A tyrosine stands out from one of the helices of this target, a DUF4398 domain-containing protein from Methylobacter sp., and the starting nanobody was modelled against it and the helical surface nearby. Every structure and binding effect described here came from computation, and none from measurement.

Target sequence: MEFIMKNHRYHLIILFAVAIVSGCTTMPKNASLTEAHNSFNNARTNPDVTNLAALELKAADDALKKADAALEDEDDETVNQLAYLAKQQVAVAEETAKQKAAELAIAYSTAKRTQIQLHVRTAEADAAPNSNSRSHMLSKPNEE

Starting nanobody: EVQLVESGGGLVQAGGSLRLSCVASGIPFDPILMAWYRQPPGNERDWVATIWDDSITYADSVKGRFTVSRDNAKNTLYLQMNSLEPEDTATYYCWDQPRKIWGQGTLVTVSS

In silico complex, binder last:
Amino acid sequence: MEFIMKNHRYHLIILFAVAIVSGCTTMPKNASLTEAHNSFNNARTNPDVTNLAALELKAADDALKKADAALEDEDDETVNQLAYLAKQQVAVAEETAKQKAAELAIAYSTAKRTQIQLHVRTAEADAAPNSNSRSHMLSKPNEE
Amino acid sequence: EVQLVESGGGLVQAGGSLRLSCVASGIPFDPILMAWYRQPPGNERDWVATIWDDSITYADSVKGRFTVSRDNAKNTLYLQMNSLEPEDTATYYCWDQPRKIWGQGTLVTVSS
């Protein structure tokens, strides 16, 4: 009851079918550039940064645009350099924003106190002080 | 208690103009620093322009087309928008930096 066909020899001989290899030409990823874009996008959602450090943030954006172009040209050294520069420019923008926000909080408190004092004087007074006492400090940031 | 209310948005054809207003309510004081932002549909809020004391700065995309002004007696900040483009379509917000408050927004739609 044995018809072992030549199947044993045939299933040991397997013709290799040509597999179509889908060459995934993966886009090169650059971790530094990805981090720089993430840093920039996060900073851009903060109105302290966009409002108080717009010029510094623009410098980061310009560096990122150049880095994106360098990635298309497959110039990895330039991509890494511009990504690093962009991250540094975002950090500068964030620190600038913190400094200016602190200065603005002080200026706002001073202005509100002056407004309250002026309201009190207007309600009471018949003798106005000489209003010209601040003219010598007109410049915003003072030159020292 | 303090609120910012934007108005003046609407539908306009490309090349057209709109003037947005942002009225501050509450205790009146001279605003030191205010700004305009916009949020295109499906995108994050982008900076448009800032007024700080007498200094006005603009995003590159709006320079020469948009003008910021204010009327301190009315506690109102204005955005004059000229030569509007479909890319200007967004909800426009004003921002008061010292108080860290946003307005409610006003929708601007620019059709081609």
């Amino acid at each position: 009851m044995e018809f072992i066909m030549k199947n044993h020899r045939y299933h040991l001989i397997i013709l290799f079918a040509v597999a179509i290899v889908s060459g995934c030409t993966t886009m090169p990823k650059n971790a530094s550039l990805t981090e720089a874009h993430n840093s920039f996008n996060n900073a851009r959602t903060n109105p302290d940064v966009t409002n108080l450090a717009a010029l510094e943030l623009k410098a980061a954006d310009d560096a990122l645009k150049k880095a994106d172009a360098a990635l298309e040209d497959e110039d990895d050294e330039t991509v890494n350099q511009l990504a690093y520069l962009a991250k540094q420019q975002v950090a500068v923008a964030e620190e600038t924003a913190k400094q200016k926000a602190a200065e603005l909080a002080i200026a706002y408190s001073t202005a509100k106190r002056t407004q309250i004092q002026l309201h009190v004087r207007t309600a009471e007074a018949d003798a106005a002080p000489n209003s010209n006492s601040r003219s010598h400090m007109l410049s915003k940031p003072n030159e020292e | 208690e303090v609120q910012l209310v934007e108005s003046g948005g609407g539908l306009v054809q490309a090349g057209g103009s709109l003037r947005l207003s942002c009225v501050a309510s509450g205790i009146p004081f001279d605003p030191i620093l205010m700004a305009w932002y916009r949020q295109p549909p499906g995108n994050e809020r982008d900076w448009v322009a800032t007024i700080w004391d007498d200094s006005i700065t603009y995003a590159d995309s709006v320079k020469g087309r948009f003008t910021v002004s204010r009327d301190n007696a009315k506690n109102t900040l204005y955005l004059q928008m000229n030569s509007l483009e479909p890319e200007d379509t967004a909800t426009y917000y004003c921002w008061d930096q010292p108080r860290k408050i946003w307005g409610q927004g006003t929708l601007v739609t620019v059709s081609s």

Residues are numbered sequentially along each chain, not by an antibody scheme. The tyrosine was target Y108, which with L104 offered a nonpolar surface to the binder's loops. The target's P47, D48, T50 and N51 formed a more polar patch facing CDR2, CDR3 and the framework. All mutations were in the binder, and each variant was built on and compared with the template, the best design up to that point.

The first variant combined T50D, W95D and R99K. The binder's T50, in CDR2, had hydrogen-bonded to target N51, while in CDR3, W95 had packed on target P47 and R99 had grazed Y108. Predicted affinity was lower, and no reliable pose emerged. Two new carboxylates near a patch already holding the acidic D48 may have been hard to accommodate.

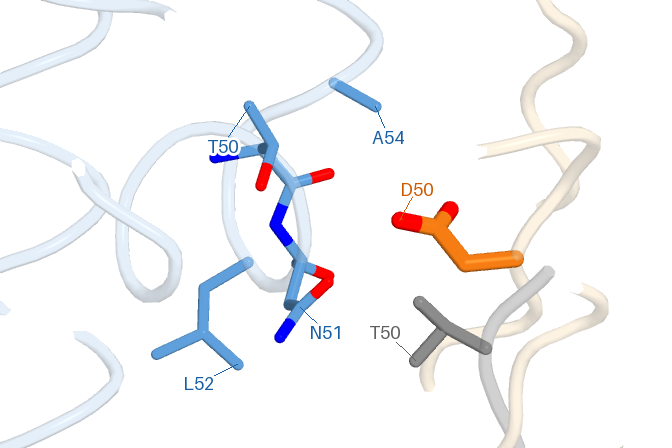
T50D beside target T50, N51, L52 and A54, with the old side chain gray, the new one orange and target residues blue. Here and below, any dashes link polar atoms that lie close in one sampled model; the text counts only contacts that most of the models share.

D53A and P98D changed a CDR2 aspartate with no steady contact and a CDR3 proline that lay against target L104 and Y108. The pair scored below the template in the prediction, without settling into a pose. Aspartate would put a charge on a nonpolar surface and loosen the loop, which is the likelier explanation.

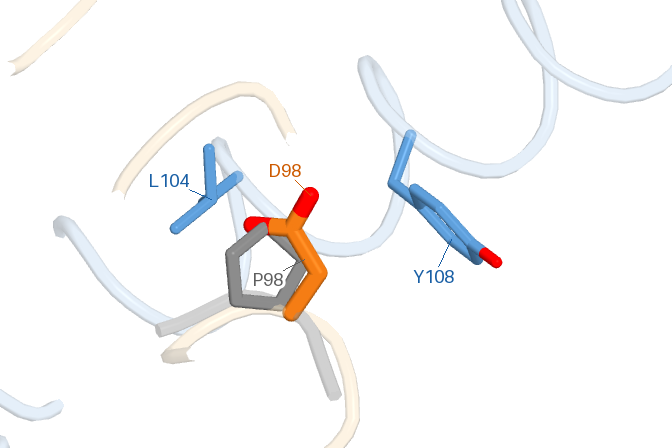
P98D with target L104 and Y108.

Next came F29Q, W52M and Q97L. F29 in CDR1 had rested on target Y108, and W52 in CDR2 on L104. Q97 in CDR3 had hydrogen-bonded to target D48 and N51 while touching L52 and L104. This variant underperformed in silico and could not be placed confidently. It gave up two aromatic rings and a polar amide together, so the cause was unclear.

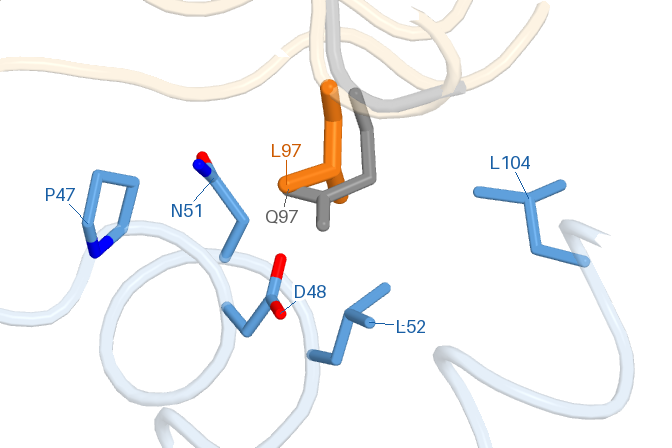
Q97L among target P47, D48, N51, L52 and L104.

Q97F replaced the same hydrogen-bonding glutamine, alongside D54E at a CDR2 position with no regular target partner. The combination was expected to hurt binding, and its pose was uncertain. Phenylalanine, like leucine, cannot make those hydrogen bonds, suggesting that position 97 needed a polar group.

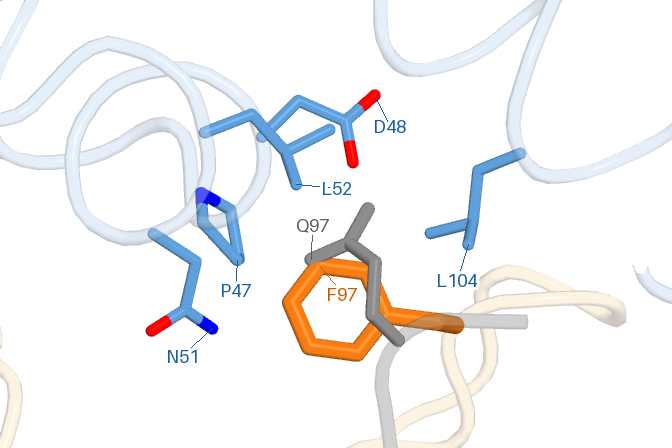
Q97F among target P47, D48, N51, L52 and L104.

W95I and K100R altered the tryptophan on target P47 and the CDR3 lysine that formed a salt bridge with target D48. Computed affinity fell, with no dependable pose. Arginine preserves the charge, whereas isoleucine lacks the flat ring that stacks well on proline, so suspicion fell on W95I.

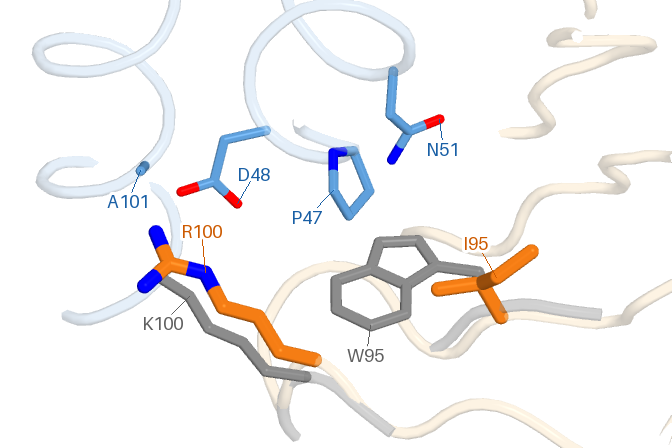
K100R and W95I, laid onto the template's pose, near target P47, D48 and N51.

A35G, T50L and D53Q followed. The binder's A35, in CDR1, had only brushed target N51, its T50 had hydrogen-bonded to that residue, and D53 had no lasting contact. The model scored this set below the template and found no convincing arrangement. Loss of the threonine hydroxyl was one possible cause, and the added flexibility of glycine another.

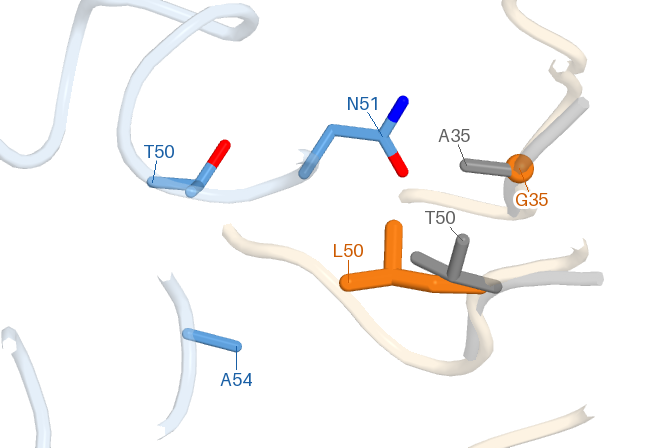
T50L and A35G, laid onto the template's pose, near target T50, N51 and A54.

W95Y, P98D and R99S all fell in CDR3, replacing the residues that met target P47, the L104 and Y108 surface, and the edge of Y108, respectively. Predicted affinity was lower, and the complex was poorly defined. Aspartate again seemed ill suited to position 98, though the smaller ring at 95 could also have mattered.

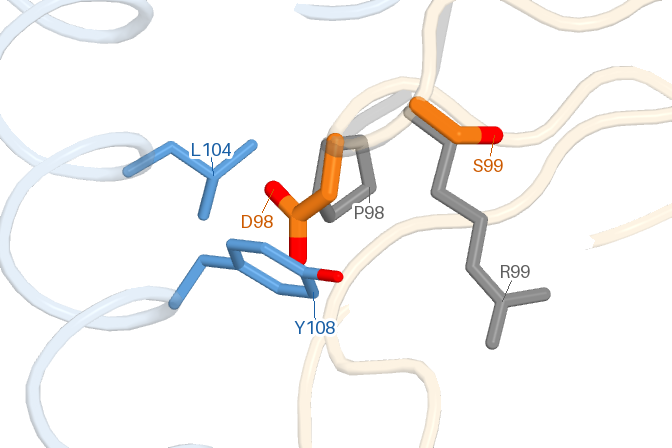
P98D and R99S, laid onto the template's pose, by target L104 and Y108.

I32V shortened a CDR1 residue that leaned on target Y108. It came with A35V, at the fringe of target N51, and D54L, which had no steady contact to lose. Together they underperformed in silico, giving no trustworthy pose. Valine at 32 may have reached the tyrosine less well, but that was not tested alone.

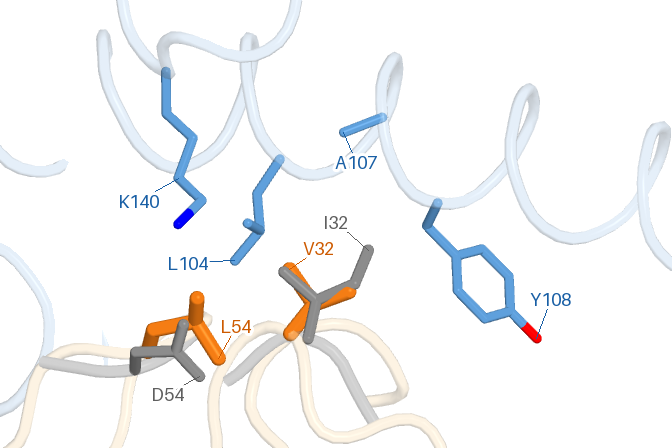
I32V and D54L, laid onto the template's pose, with target L104, A107, Y108 and K140.

Another variant carried P28S, A35P and T50A. The backbone of P28 in CDR1 had hydrogen-bonded to target Q115, and binder A35 and T50 had both faced N51. These mutations were expected to hurt, and the binder found no clear placement. Proline could have disturbed the strand at 35, while alanine removed the hydroxyl at 50.

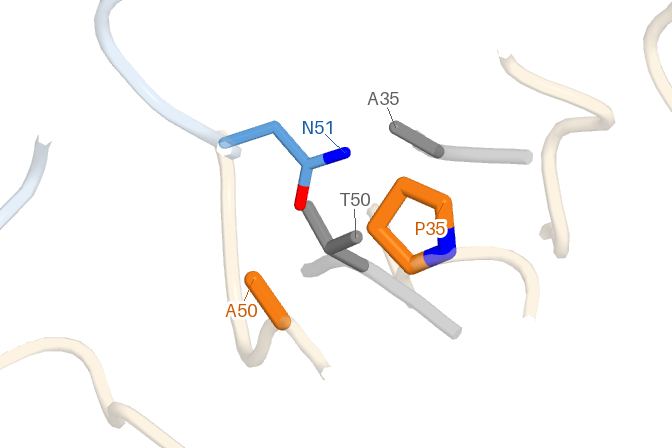
T50A and A35P beside target N51.

I32L, T50Y and P98A changed the residues touching target Y108, N51, and both L104 and Y108, in that order. The variant's computed score was below the template's, again without a firm pose. Tyrosine may have been too bulky for the threonine's place, and alanine offered less packing than proline.

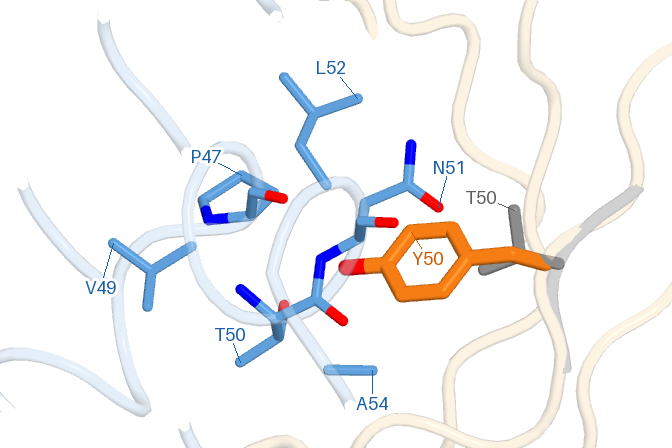
T50Y, laid onto the template's pose, near target P47, T50, N51 and A54.

K100R was then tried alone, replacing the lysine paired with target D48. Predicted affinity was higher, and this became the template. Arginine kept the salt bridge, perhaps with better geometry, since its guanidinium can engage both carboxylate oxygens. Binder F29 and I32 lost their packing on Y108, so the contacts did not fully explain the gain. The result also implicated W95I in the earlier pair.

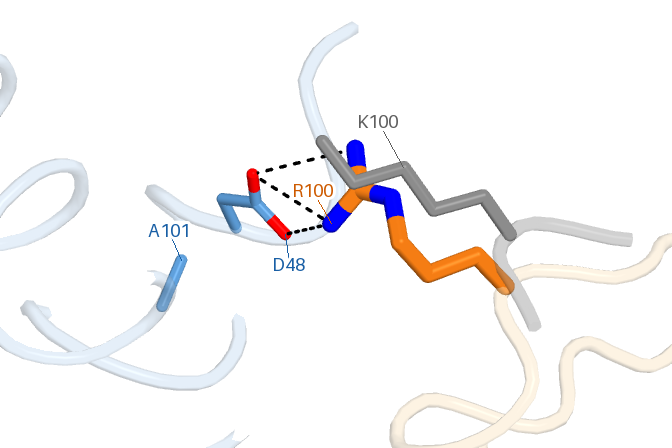
K100R with target D48 and A101.

R100F put an aromatic ring in place of that arginine and its bridge to target D48. It scored far below the new template in the prediction, and no credible pose remained. Phenylalanine has nothing to offer a carboxylate, so the positive charge was probably what this position required.

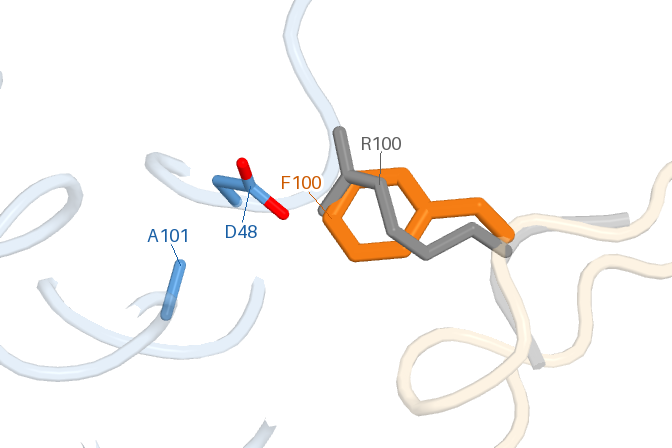
R100F, laid onto the template's pose, with target D48 and A101.

P28T, F29I and Q97H came next. In this template, P28 and F29 had no steady contacts, and Q97 hydrogen-bonded to target D48 and N51. The variant outperformed the template in silico and replaced it. In a shifted pose, the T28 backbone bonded to target Q115 and I29 packed on Y108. H97 kept the glutamine's hydrogen bonds while also packing against D48, N51, L52 and L104.

Elsewhere, binder I32 settled onto L104 and Y108 and W47 onto target A54, while framework Y37 and E44 let go of target P47 and T45. Histidine plausibly suited 97 by combining a ring with hydrogen bonding, which leucine and phenylalanine could not do, but the three mutations shared the credit.

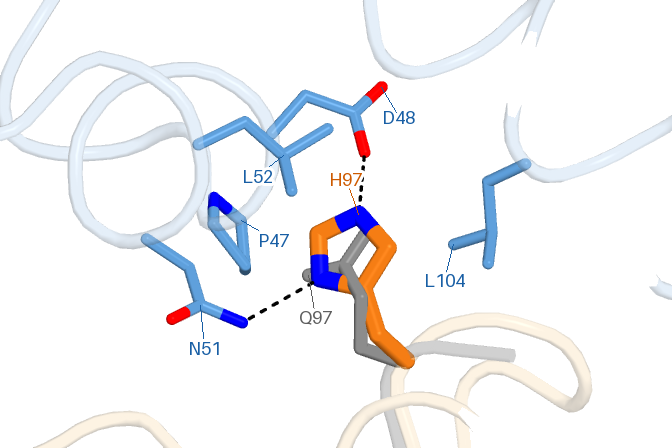
Q97H among target P47, D48, N51, L52 and L104.

I32L was paired with I56T. I32 had lain against target L104, A107 and Y108, while I56 in CDR2 had no consistent contact. The pair was expected to help and was carried forward. L32 touched the same residues, and T56 stayed off the target. Binder L33 gained packing on N51 and L52, and Y37 a hydrogen bond to N51, although H97 lost packing on N51 and L52, and P98 on L104. Leucine's different branching may have reseated CDR1, but a contribution from T56 could not be excluded.

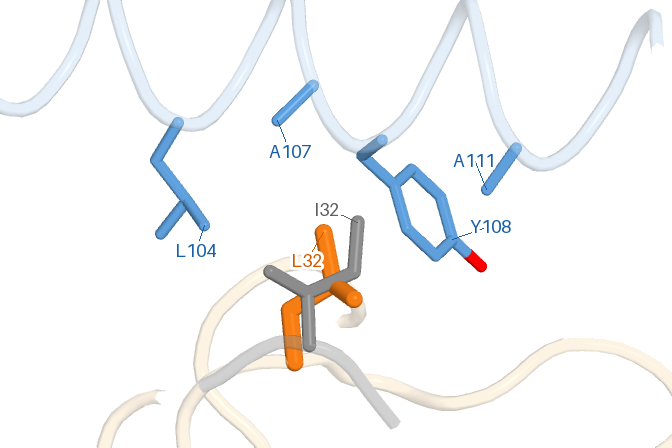
I32L against target L104, A107, Y108 and A111.

L33Y, W95Y and R99L replaced the CDR1 leucine on target N51, L52 and L104, the tryptophan on P47, and an arginine now hydrogen-bonded to Y108. Predicted affinity was much lower. The pose shifted, with Y33 lying on L104 and A107, Y95 merely skimming N51, and L99 packing on Y108 without the hydrogen bond. H97 regained L52, but I29 lost target K112 and Q115, and L32 lost L104. The larger side chain at 33 may have displaced CDR1 just as the hold on P47 went.

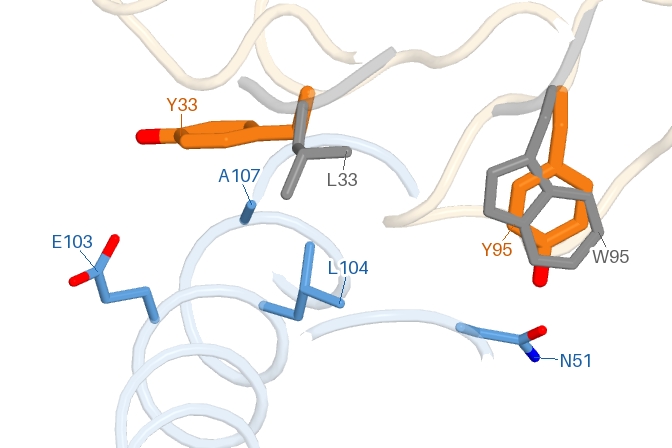
L33Y and W95Y, with the old binder laid onto the new pose, near target N51, E103, L104 and A107.

I29Y, P31D and P98W changed residues around target Y108. I29 had spanned Y108, A111, K112 and Q115, P31 had lightly touched the tyrosine, and P98 had packed on it. This variant underperformed badly in silico and bound in a different pose. Y29 had no steady partner, and W98 lay on target A54, L55 and K58. D31 bridged to K58 but sat near the like charges of target D61 and D62. The bigger rings probably did not fit around Y108.

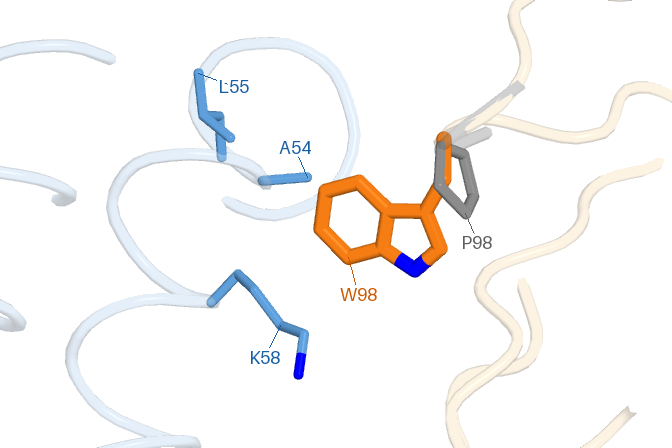
P98W, with the old binder laid onto the new pose, by target A54, L55 and K58.

L33Y returned with A35N and H97M. L33 had packed on target N51, L52 and L104, and A35 had been at the edge of N51. H97 had touched P47, D48 and L104 and hydrogen-bonded to D48. The set was expected to hurt severely, and no pose could be trusted. Methionine removed the polar group at 97, and tyrosine may again have crowded position 33.

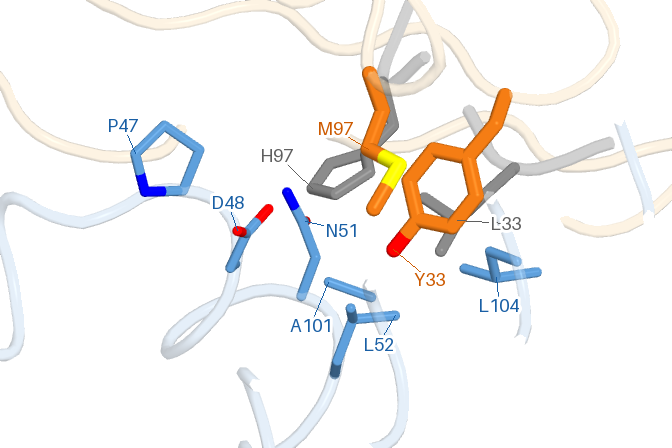
H97M and L33Y among target P47, D48, N51, L52 and L104.

P98V and R100K replaced the proline on target Y108 and the arginine bridging to D48. Computed affinity was far lower. V98 nevertheless packed on L104 and Y108, and K100 kept the salt bridge. The losses lay elsewhere, as binder L33, T50 and H97 stopped packing on target L52, N51 and P47, respectively. Losing proline's rigidity may have compounded the return to lysine, though the contacts hardly accounted for so large a drop.

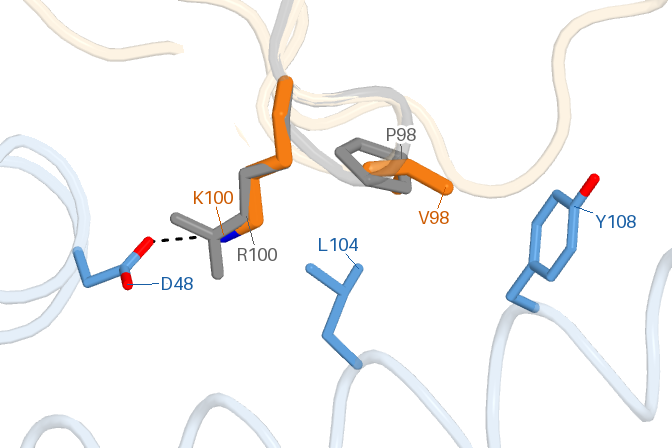
R100K and P98V, with the old binder laid onto the new pose, near target D48, L104 and Y108.

The best design overall carried P28T, F29I, I32L, I56T, Q97H and K100R. It scored far above the starting nanobody in the predictions, with a moderately confident interface.

Final nanobody: EVQLVESGGGLVQAGGSLRLSCVASGITIDPLLMAWYRQPPGNERDWVATIWDDSTTYADSVKGRFTVSRDNAKNTLYLQMNSLEPEDTATYYCWDHPRRIWGQGTLVTVSS

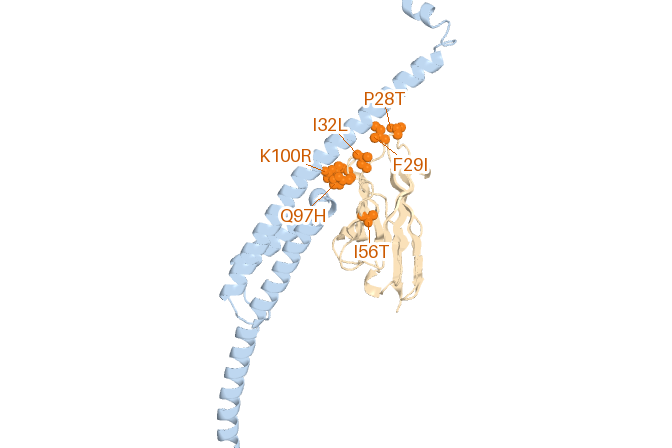
The final complex, with the target pale blue, the binder pale orange and side chains differing from the start as orange spheres.

Against the target's L104 and Y108 surface, the predictions favored medium-sized aliphatic residues at binder positions 29, 32 and 33, proline at 98 and tryptophan at 52, with R99 hydrogen-bonding to the tyrosine. At target D48 they favored a positive charge at 100, preferably arginine, which was the only position tested in isolation. Close by, they favored histidine at 97 and tryptophan at 95 over target P47. The binder's T50, Y37 and W47 supplied hydrogen bonds to target N51, and its D60 paired with target K58.

The predictions argued against nonpolar residues at binder positions 97 and 100, tyrosine at 29 or 33, and any of the tested replacements for T50, W95 and P98. Most of those warnings came from combined mutations, so they are less certain than the preference for arginine opposite D48.